# A minibinder on the Cyclovirus capsid protein

The binder covers a β-sheet surface of the Cyclovirus capsid protein, where aromatic and aliphatic side chains lie among lysines and arginines, beside an arginine-rich loop. This 70-residue minibinder lays its first helix across the sheet and pairs its first strand with the sheet's edge.

Target sequence: MAYRRRRLVRRRPVYRRRRMFKPVRRRRFHRRRTPVLYCKLTRTVQAVVPPNTEYNLALHVALNDFAEHINLAPNFERVKVLRQTVRVFPQQNVSNTSTSRVGSYCLLPYHKPTPTTPINFPTALSIDKAKIFRCTKVGRMSFVPATRLDADATPANQTIRTDWRPEFEIGTTATLPILYTGMFCVENIGVAVGGSNANFTLVQDLYVRYKNQRSFIG

Starting binder: GEYDGMSEEERRDFELFMRINEEQERRYREESGDSLNAVYLEFYVFFDGSITIIYEDANGNVYVYPYEEQ

Modelled complex:
């Protein structure tokens, strides 16, 4: 509704296009481009943090976690994963009578498998580019997705290579790899065992580009 | 450049897509007060380089319009 009216308003004052630009002789040069589709794939995750715990949640995803990808993928031969953005919405009730301490959470880049033992919050904050937020506030961070490549296939001498913004052939049966992005960590503020959980809604947006359309809709 | 894996053309298109997406999300939040729902956005580049934007709001209303270069 309002969006259609805003299109009409886009005929804005000419001063932004103030004949500052010299007239340019335009060549009607239509080089054929491969059709591409950029889109945002979205999913929502709930994080339920038990009292008195060191809580870590991997933000890593696979393309098949997104229903929109499953629907779009058959129409294209290739997909490239460009960015993930995570928004954290704390959903816990904060109406207790004490206001002296508000816990924190952080978002941090993390491009390797999640540790088997949760890292504590001070350790998470020491990771380069970690970003801290109060548990009463919406937090946001963007990540460059990567796949993990083993350049040396020996278990005793693993060399880890990171393939940033990976592109995949949308194949017949291949399992798509995990996209490593980041980690969500919540401070343990010492809520007694048996106390209330802290609840967070995480909205994950994955920005992708599809290429080499198999058929044209029409 | 090979560390980011994008050609100059891809980078320009993606940056434009991100700018449009961020503006649509900002407008949606201001108009609705709802920061939780995501704005669905598609950005289709055709053979001749023309761009079509498809936006779906939280109520399922679909808006389709051409992008006009500034």
């Amino acid at each position: 509704m309002a969006y259609r009216r805003r299109r009409l308003v886009r005929r804005r004052p000419v001063y932004r296009r103030r004949r500052m630009f010299k007239p340019v002789r335009r060549r009607r040069f239509h080089r054929r481009r491969t059709p591409v589709l950029y889109c945002k794939l979205t999913r929502t995750v709930q994080a339920v943090v038990p009292p008195n715990t060191e809580y870590n949640l991997a933000l890593h995803v696979a393309l098949n976690d997104f229903a929109e990808h499953i629907n779009l993928a058959p129409n294209f031969e290739r997909v490239k994963v460009l960015r993930q953005t995570v928004r954290v919405f704390p959903q816990q009730n904060v109406s207790n009578t004490s206001t002296s301490r508000v816990g924190s959470y952080c978002l941090l880049p993390y491009h390797k498998p999640t540790p088997t033992t949760p890292i504590n919050f001070p350790t998470a904050l020491s990771i380069d580019k970690a970003k801290i937020f109060r548990c009463t506030k919406v937090g946001r961070m963007s990540f460059v997705p990567a796949t993990r490549l083993d350049a040396d296939a020996t278990p005793a001498n693993q060399t880890i290579r990171t393939d940033w913004r990976p592109e995949f052939e949308i194949g017949t049966t291949a399992t798509l790899p995990i996209l490593y992005t980041g980690m969500f960590c919540v401070e343990n503020i010492g809520v007694a065992v048996g106390g209330s959980n802290a609840n967070f809604t995480l909205v994950q947006d994955l920005y992708v580009r599809y290429k080499n359309q198999r058929s044209f809709i029409g | 450049g090979e560390y980011d894996g994008m050609s100059e053309e891809e980078r320009r298109d993606f940056e434009l897509f991100m700018r449009i997406n961020e503006e649509q999300e900002r407008r949606y939040r201001e108009e609705s007060g709802d920061s939780l729902n995501a704005v669905y956005l598609e950005f289709y580049v055709f053979f001749d380089g023309s761009i079509t934007i498809i936006y779906e709001d939280a109520n399922g209303n679909v808006y389709v319009y051409p992008y006009e270069e500034q």

All structures and binding effects described here are predicted by computation, and none has been measured. Each step is compared with the baseline, the best design so far, and mutations always refer to the binder.

## 1. p.Glu10His, p.Phe17Val and p.Ala38Ser

On the binder helix, Glu10 forms salt bridges with target Lys80 and Arg209, and Phe17 rests against target Tyr38, Cys39 and Tyr207. The binder's loop residue Ala38 grazes target Arg87.

The calculation strongly disfavors the combination and yields no reliable bound structure. Lost charge pairing and aromatic packing are plausible causes, but they cannot be separated here.

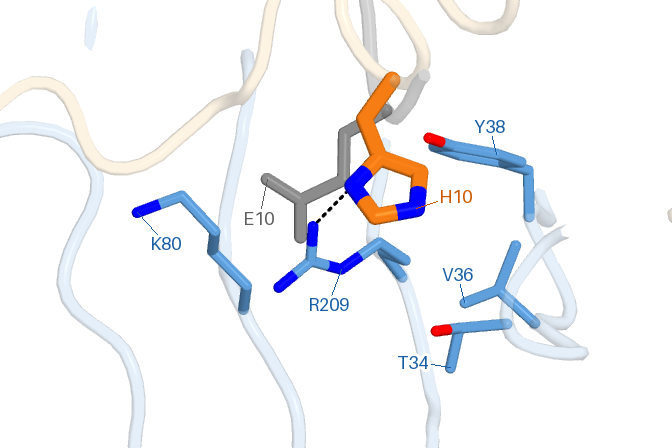
The p.Glu10His site, with the old side chain gray, the new one orange, and target residues, including Lys80 and Arg209, blue. Dashes in these pictures mark polar contacts in a single prediction; the text goes by what most predictions agree on, which may be fewer bonds.

## 2. p.Phe17Lys

Binder Phe17, the ring against target Tyr38, Cys39 and Tyr207, now changes alone.

Binding is predicted to weaken greatly, and the starting design remains the baseline. The variant cannot be placed with confidence. A charged, flexible lysine probably makes a poor substitute for a ring on this largely nonpolar patch.

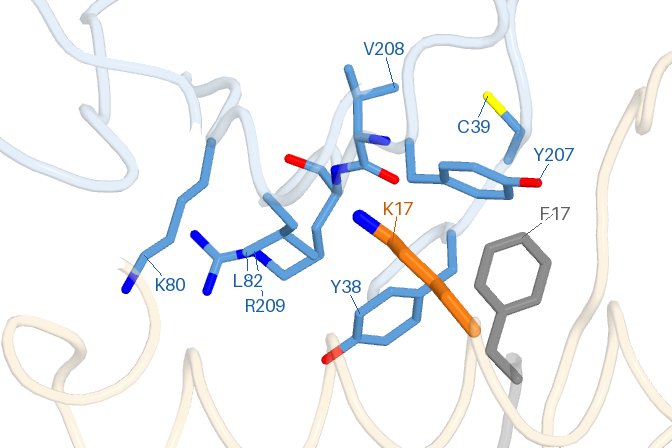
The p.Phe17Lys variant laid onto the earlier pose, near target Tyr38, Cys39 and Tyr207.

## 3. p.Phe17Gln, p.Asn21Glu and p.Tyr63His

One helical turn beyond Phe17 and its aromatic contacts, binder Asn21 hydrogen-bonds to target Lys40 and Tyr207. Tyr63, in the binder's third strand, has no stable partner.

This set is also strongly disfavored, with no dependable pose. Another polar replacement for Phe17 could explain the result, although the other mutations may contribute.

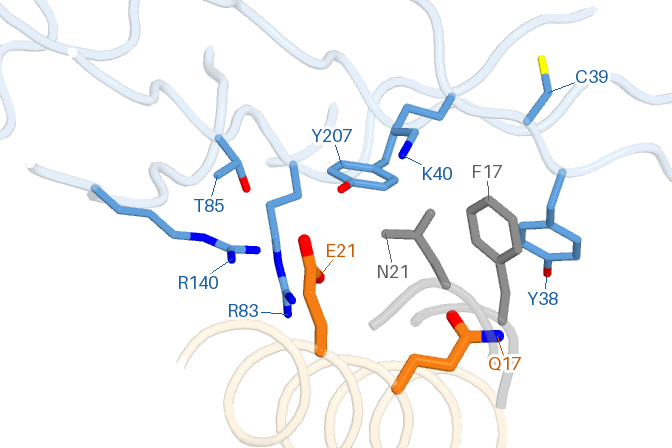
The p.Asn21Glu and p.Phe17Gln mutations laid onto the earlier pose, with target Tyr38, Lys40 and Tyr207.

## 4. p.Asp13Gln

Asp13 of the binder helix pairs with target Arg33 and lies against target Tyr38.

Predicted binding is essentially unchanged, so the baseline stands. In a shifted pose, glutamine touches Tyr38 and hydrogen-bonds to it, which may offset the lost salt bridge.

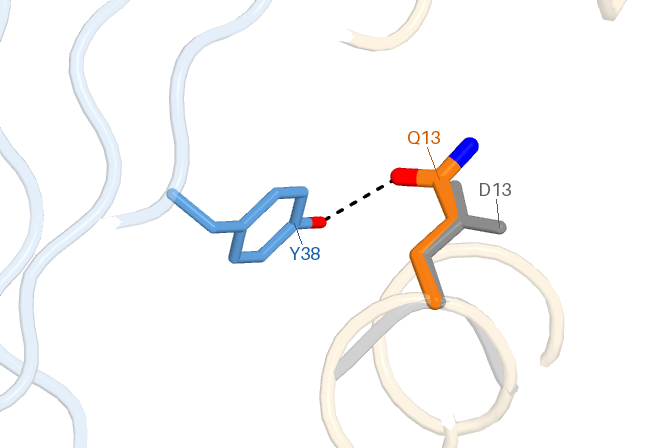
The p.Asp13Gln site beside target Tyr38, with the old binder laid onto the new pose.

## 5. p.Val45Ile, p.Phe47Glu and p.Asn61Glu

Val45, in the binder's first strand, contacts target Val36 and pairs with its backbone. In the following loop, Phe47 shares a backbone hydrogen bond with target Arg33 and leans on target Pro35. Binder Asn61, in the third strand, has no lasting contact.

Together they are predicted to improve binding, and all three enter the baseline. The backbone bonds persist, Ile45 also reaches target Arg33 and Tyr38, and Glu47 and Glu61 form salt bridges with target Arg32 and Arg10, respectively. Fuller packing or charge complementarity could be responsible.

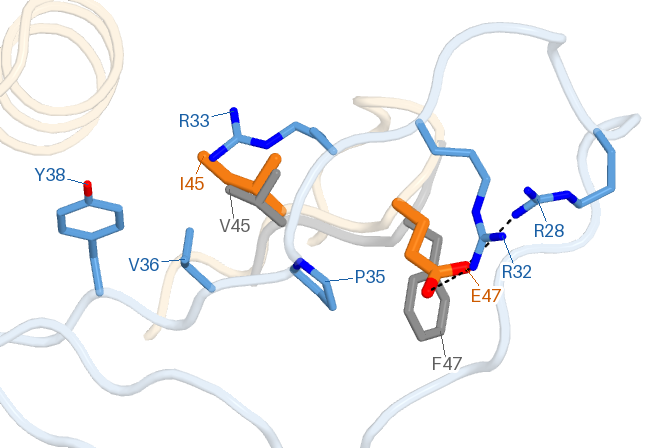
The p.Phe47Glu and p.Val45Ile sites near target Arg32, Arg33, Val36 and Tyr38, with the old binder laid onto the new pose.

## 6. p.Phe14Asp

From the binder helix, Phe14 touches target Tyr38, Leu82, Arg83 and Tyr207.

The calculation shows no clear preference, and phenylalanine stays. Aspartate forms a salt bridge with target Arg83, so an ion pair apparently can stand in for packing here.

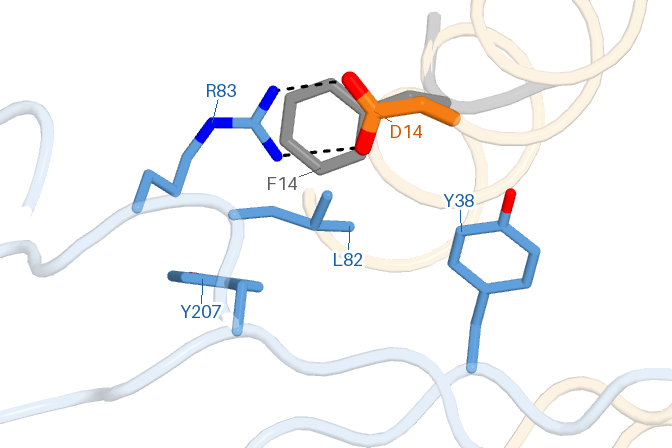
The p.Phe14Asp site among target Tyr38, Leu82, Arg83 and Tyr207.

## 7. p.Ile45Tyr

Binder Ile45 sits against target Arg33, Val36 and Tyr38, with its backbone bonded to Val36.

Tyrosine is predicted to impair binding severely and is not kept. Only the Arg33 contact survives. The ring is probably too bulky to fit while the strands remain paired at this point.

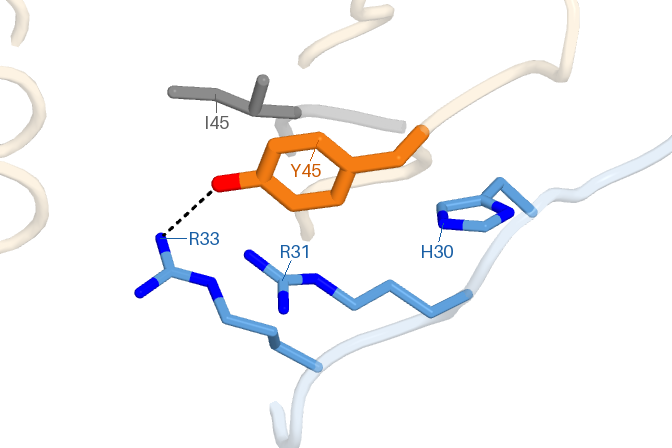
The p.Ile45Tyr site near target His30, Arg31 and Arg33, with the old binder laid onto the new pose.

## 8. p.Asp13Phe, p.Arg27Glu and p.Glu47Gln

Binder Asp13 and Glu47 pair with target Arg33 and Arg32, respectively, while Arg27 on the binder helix lies near the like charge of target Arg4.

The variant is disfavored by the calculation and set aside. Phe13 touches target Tyr38 but cannot form a salt bridge, Gln47 loses steady contact, and Glu27 only brushes target Arg18. Losing both ion pairs may loosen the hold on the basic loop.

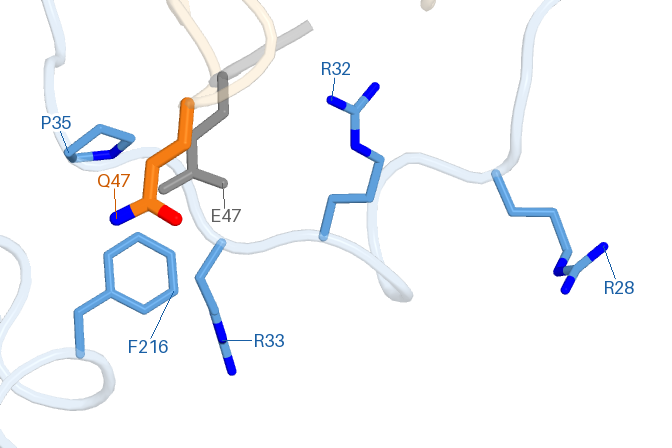
The p.Glu47Gln site with target Arg32, Arg33 and Pro35.

## 9. p.Tyr63Phe

In the current baseline, binder Tyr63 rests on target Leu8.

Removing its hydroxyl leaves predicted binding about the same, and tyrosine is retained. Phenylalanine just skims target Val9, suggesting that the original contact contributes little.

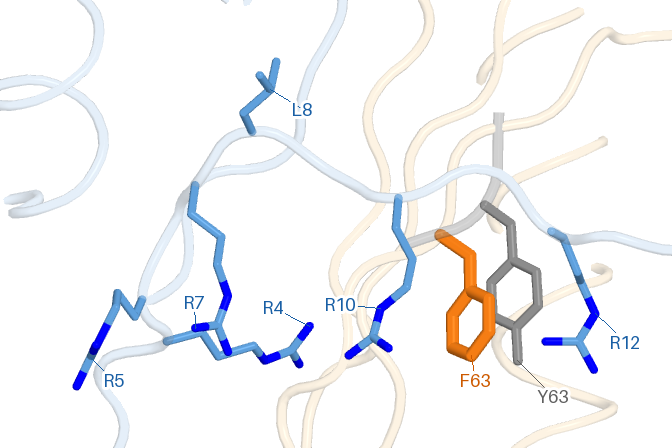
The p.Tyr63Phe site near target Arg7, Leu8 and Arg10.

## 10. p.Tyr65Arg

Tyr65, also in the binder's third strand, makes no persistent contact with the target.

The mutation is neutral in the calculation and is not adopted. Arginine finds no partner either, consistent with a position outside the interface.

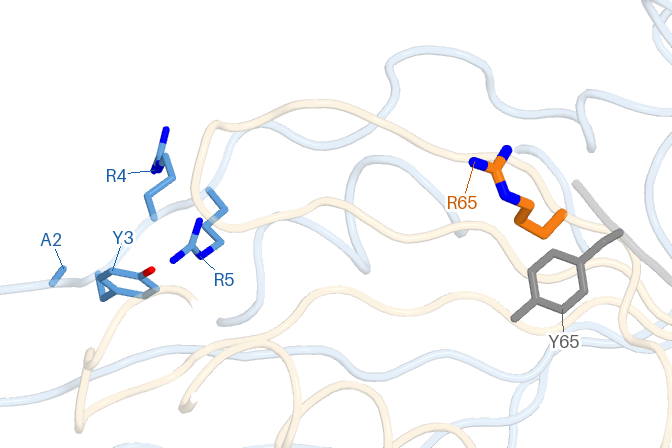
The p.Tyr65Arg site with target Tyr3, Arg4 and Arg5.

## 11. p.Phe43Met and p.Glu61Asn

Phe43, in the binder's first strand, meets target Tyr38 through both packing and a backbone hydrogen bond. Binder Glu61, paired with target Arg10, reverts to its starting identity.

The pair is predicted to strengthen binding and is carried forward. Met43 keeps both interactions, Asn61 has no steady partner, and binder Asn21 regains a hydrogen bond to target Lys40 that was lost in step 5. Flexible methionine may let the binder settle better, though its effect is not isolated. The Arg10 salt bridge appears dispensable.

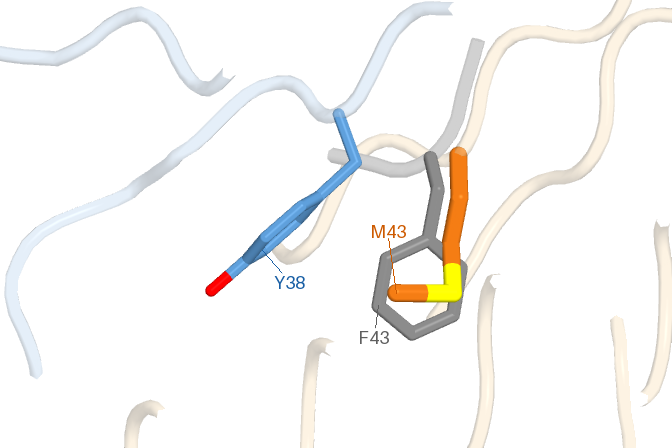
The p.Phe43Met site beside target Tyr38.

## 12. p.Asp13Phe, p.Tyr44Ile and p.Ile45Ser

Binder Asp13 pairs with target Arg33. On the binder strand, Tyr44 contacts target Phe21, Pro35, Val36 and Leu37 and hydrogen-bonds to target Gln213, while Ile45 touches target Arg33 and Val36.

A large loss of binding is predicted, and the baseline holds. Ile44 retains only Pro35, Ser45 only its backbone bond to Val36, and Phe13 only a contact with target Tyr38. Thinner packing along the strand probably compounds the lost salt bridges to Arg33, including that of binder Glu9.

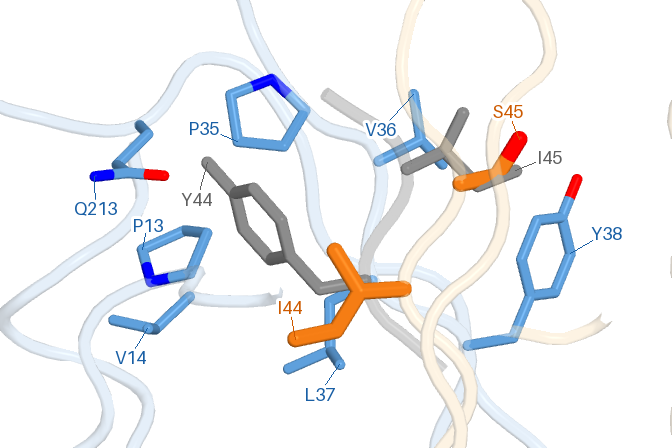
The p.Tyr44Ile and p.Ile45Ser sites along target Pro35, Val36, Leu37 and Tyr38.

## 13. p.Glu47Phe and p.Val62Ala

Binder Glu47 forms a salt bridge with target Arg32, whereas Val62, in the binder's third strand, has no regular contact.

Predicted binding hardly changes, and neither mutation is kept. Phe47 preserves the backbone bond to target Arg33 and the contact with target Pro35. Both salt bridges made by the mutations of step 5 thus seem expendable, which points indirectly to Ile45 as the source of that gain.

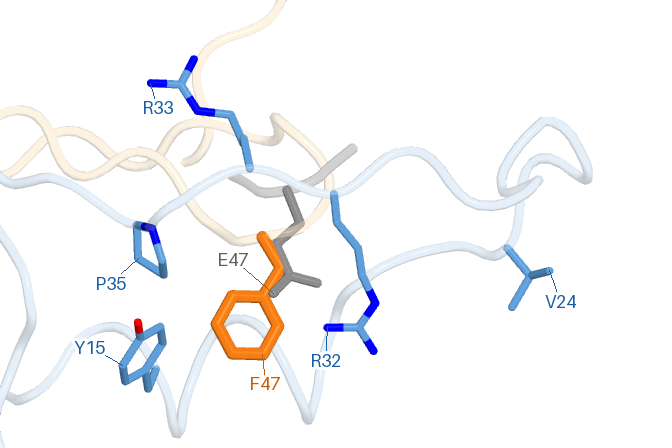
The p.Glu47Phe site with target Arg32, Arg33 and Pro35.

## 14. p.Asp4Trp

Asp4, in the binder's opening loop, has a backbone hydrogen bond to target Arg165.

The calculation rates the two designs about equally, so aspartate remains. Tryptophan keeps the bond and adds contacts with target Val144 and Trp164, but this extra packing brings no evident benefit.

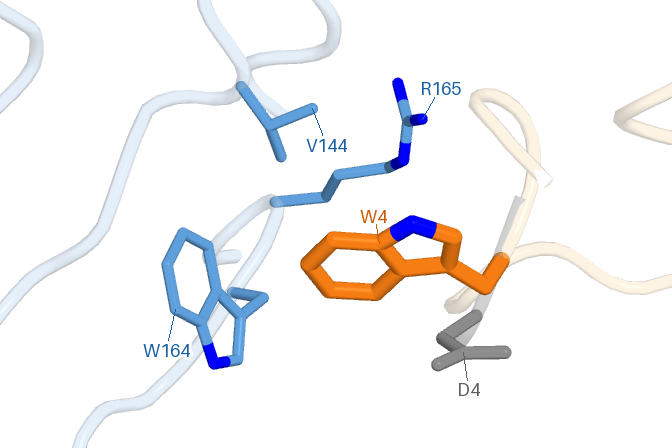
The p.Asp4Trp site near target Val144, Trp164 and Arg165.

## 15. p.Met43Tyr and p.Glu47Gln

Binder Met43 lies against target Tyr38, and binder Glu47 pairs with target Arg32.

This combination is predicted to weaken binding sharply and is dropped. Both positions keep their packing and backbone bonds, and Gln47 hydrogen-bonds to Arg32. The contacts do not explain so large an effect.

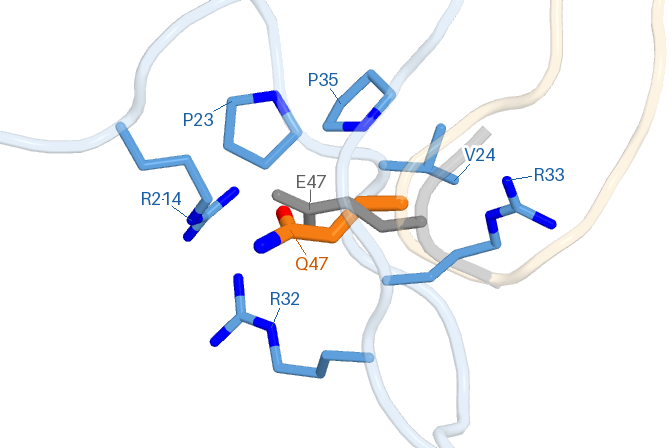
The p.Glu47Gln site beside target Arg32, Arg33 and Pro35.

## 16. p.Glu2Tyr, p.Ser35Glu and p.Glu56Val

In the binder's loops, Glu2 makes a backbone hydrogen bond to target Arg165, and Ser35 grazes target Arg87 and Phe89. Glu56, in its second strand, just reaches target Arg11.

No appreciable change in binding is predicted, and the baseline stays. Tyr2 loses the bond and brushes target Trp164, Glu35 remains marginal, and Val56 has no stable contact. These positions appear peripheral.

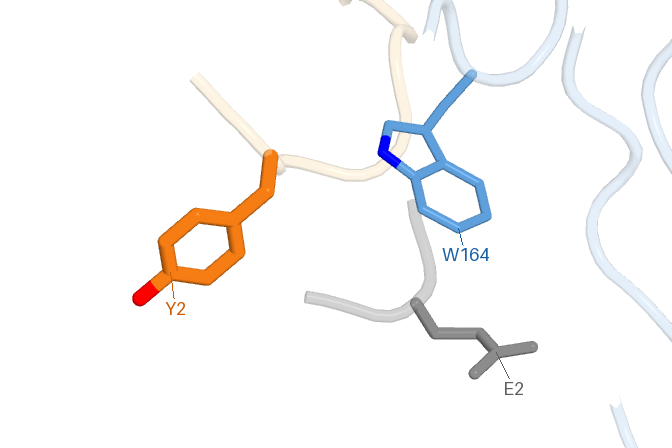
The p.Glu2Tyr site near target Trp164, with the old binder laid onto the new pose.

## 17. p.Glu9Tyr, p.Phe17Arg and p.Glu42Arg

On the binder helix, Glu9 pairs with target Arg33, and Phe17 covers target Tyr38, Cys39 and Tyr207. On the binder strand, Glu42 touches target Leu37 and Cys39.

The calculation heavily disfavors the set, which is discarded. Arg17 keeps only Tyr38, although Tyr9 hydrogen-bonds to Arg33 and Arg42 gains a salt bridge with target Glu68. Given step 2, losing Phe17 is a likely cause, perhaps worsened by adding positive charge against a basic surface.

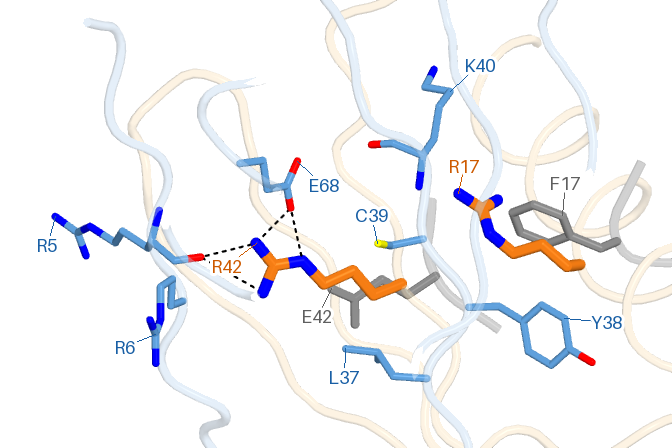
The p.Glu42Arg and p.Phe17Arg sites with target Leu37, Tyr38, Cys39 and Glu68.

## 18. p.Tyr55Glu

Tyr55, in the binder's second strand, has no sustained contact with the target.

The mutation is favored by the calculation and joins the baseline. Glu55 has no steady partner either, but the pose shifts: target Lys40 gains a hydrogen bond from binder Gln24 and packing from binder Leu41, while losing its salt bridge to binder Glu25. The benefit is presumably indirect, arising from this repositioning or from long-range attraction to the basic target.

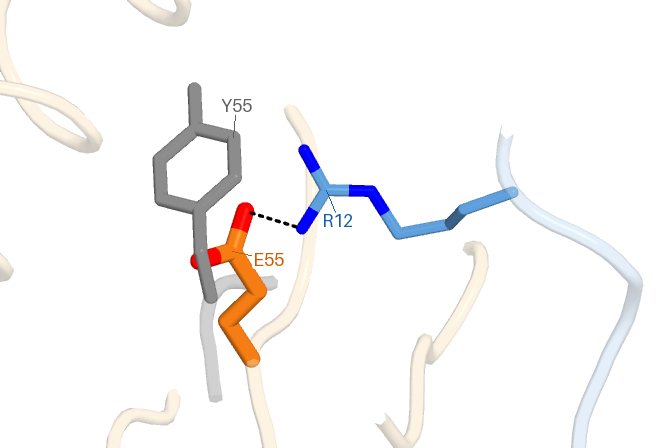
The p.Tyr55Glu site with target Arg12.

## The resulting design

The best design of the series comes from step 18 and carries p.Phe43Met, p.Val45Ile, p.Phe47Glu and p.Tyr55Glu. The calculation favors it strongly over the start and models its interface with confidence.

Final binder: GEYDGMSEEERRDFELFMRINEEQERRYREESGDSLNAVYLEMYIFEDGSITIIEEDANGNVYVYPYEEQ

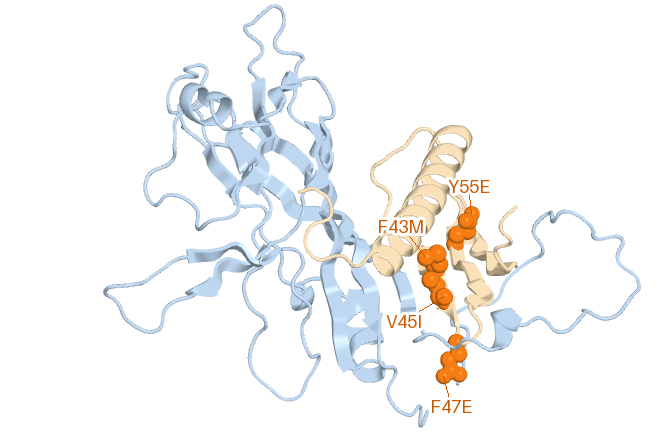
The whole final complex, with the target pale blue, the binder pale orange, and side chains that differ from the start as orange spheres.

## What this surface asks of a binder

The predictions favor a binder that extends the target's sheet and covers it with a helix. Binder residues 41, 43, 45 and 47 pair through their backbones with target Lys40, Tyr38, Val36 and Arg33, respectively. Position 45 does best with a branched aliphatic side chain such as isoleucine. Methionine at 43 and tyrosine at 44 are also supported, though only by combined mutations, and position 47 accepts glutamate or phenylalanine.

On the helix, the clearest preference is for phenylalanine at 17, against target Tyr38, Cys39 and Tyr207. Around it, the favored design has acidic residues at 9, 10 and 13 facing target Arg33, Lys80 and Arg209, and amides at 21 and 24 bonding to target Lys40. Contact alone does not imply importance: binder position 14 tolerates aspartate, 13 tolerates glutamine, and extra bulk at 4 gains nothing clear. Conversely, glutamate at 55 helps predicted binding without a steady contact.

The predictions argue most directly against lysine at 17 and tyrosine at 45. Combined mutations also caution against other small or polar replacements for Phe17, trimming the side chains at 44 and 45, and pairing tyrosine at 43 with glutamine at 47.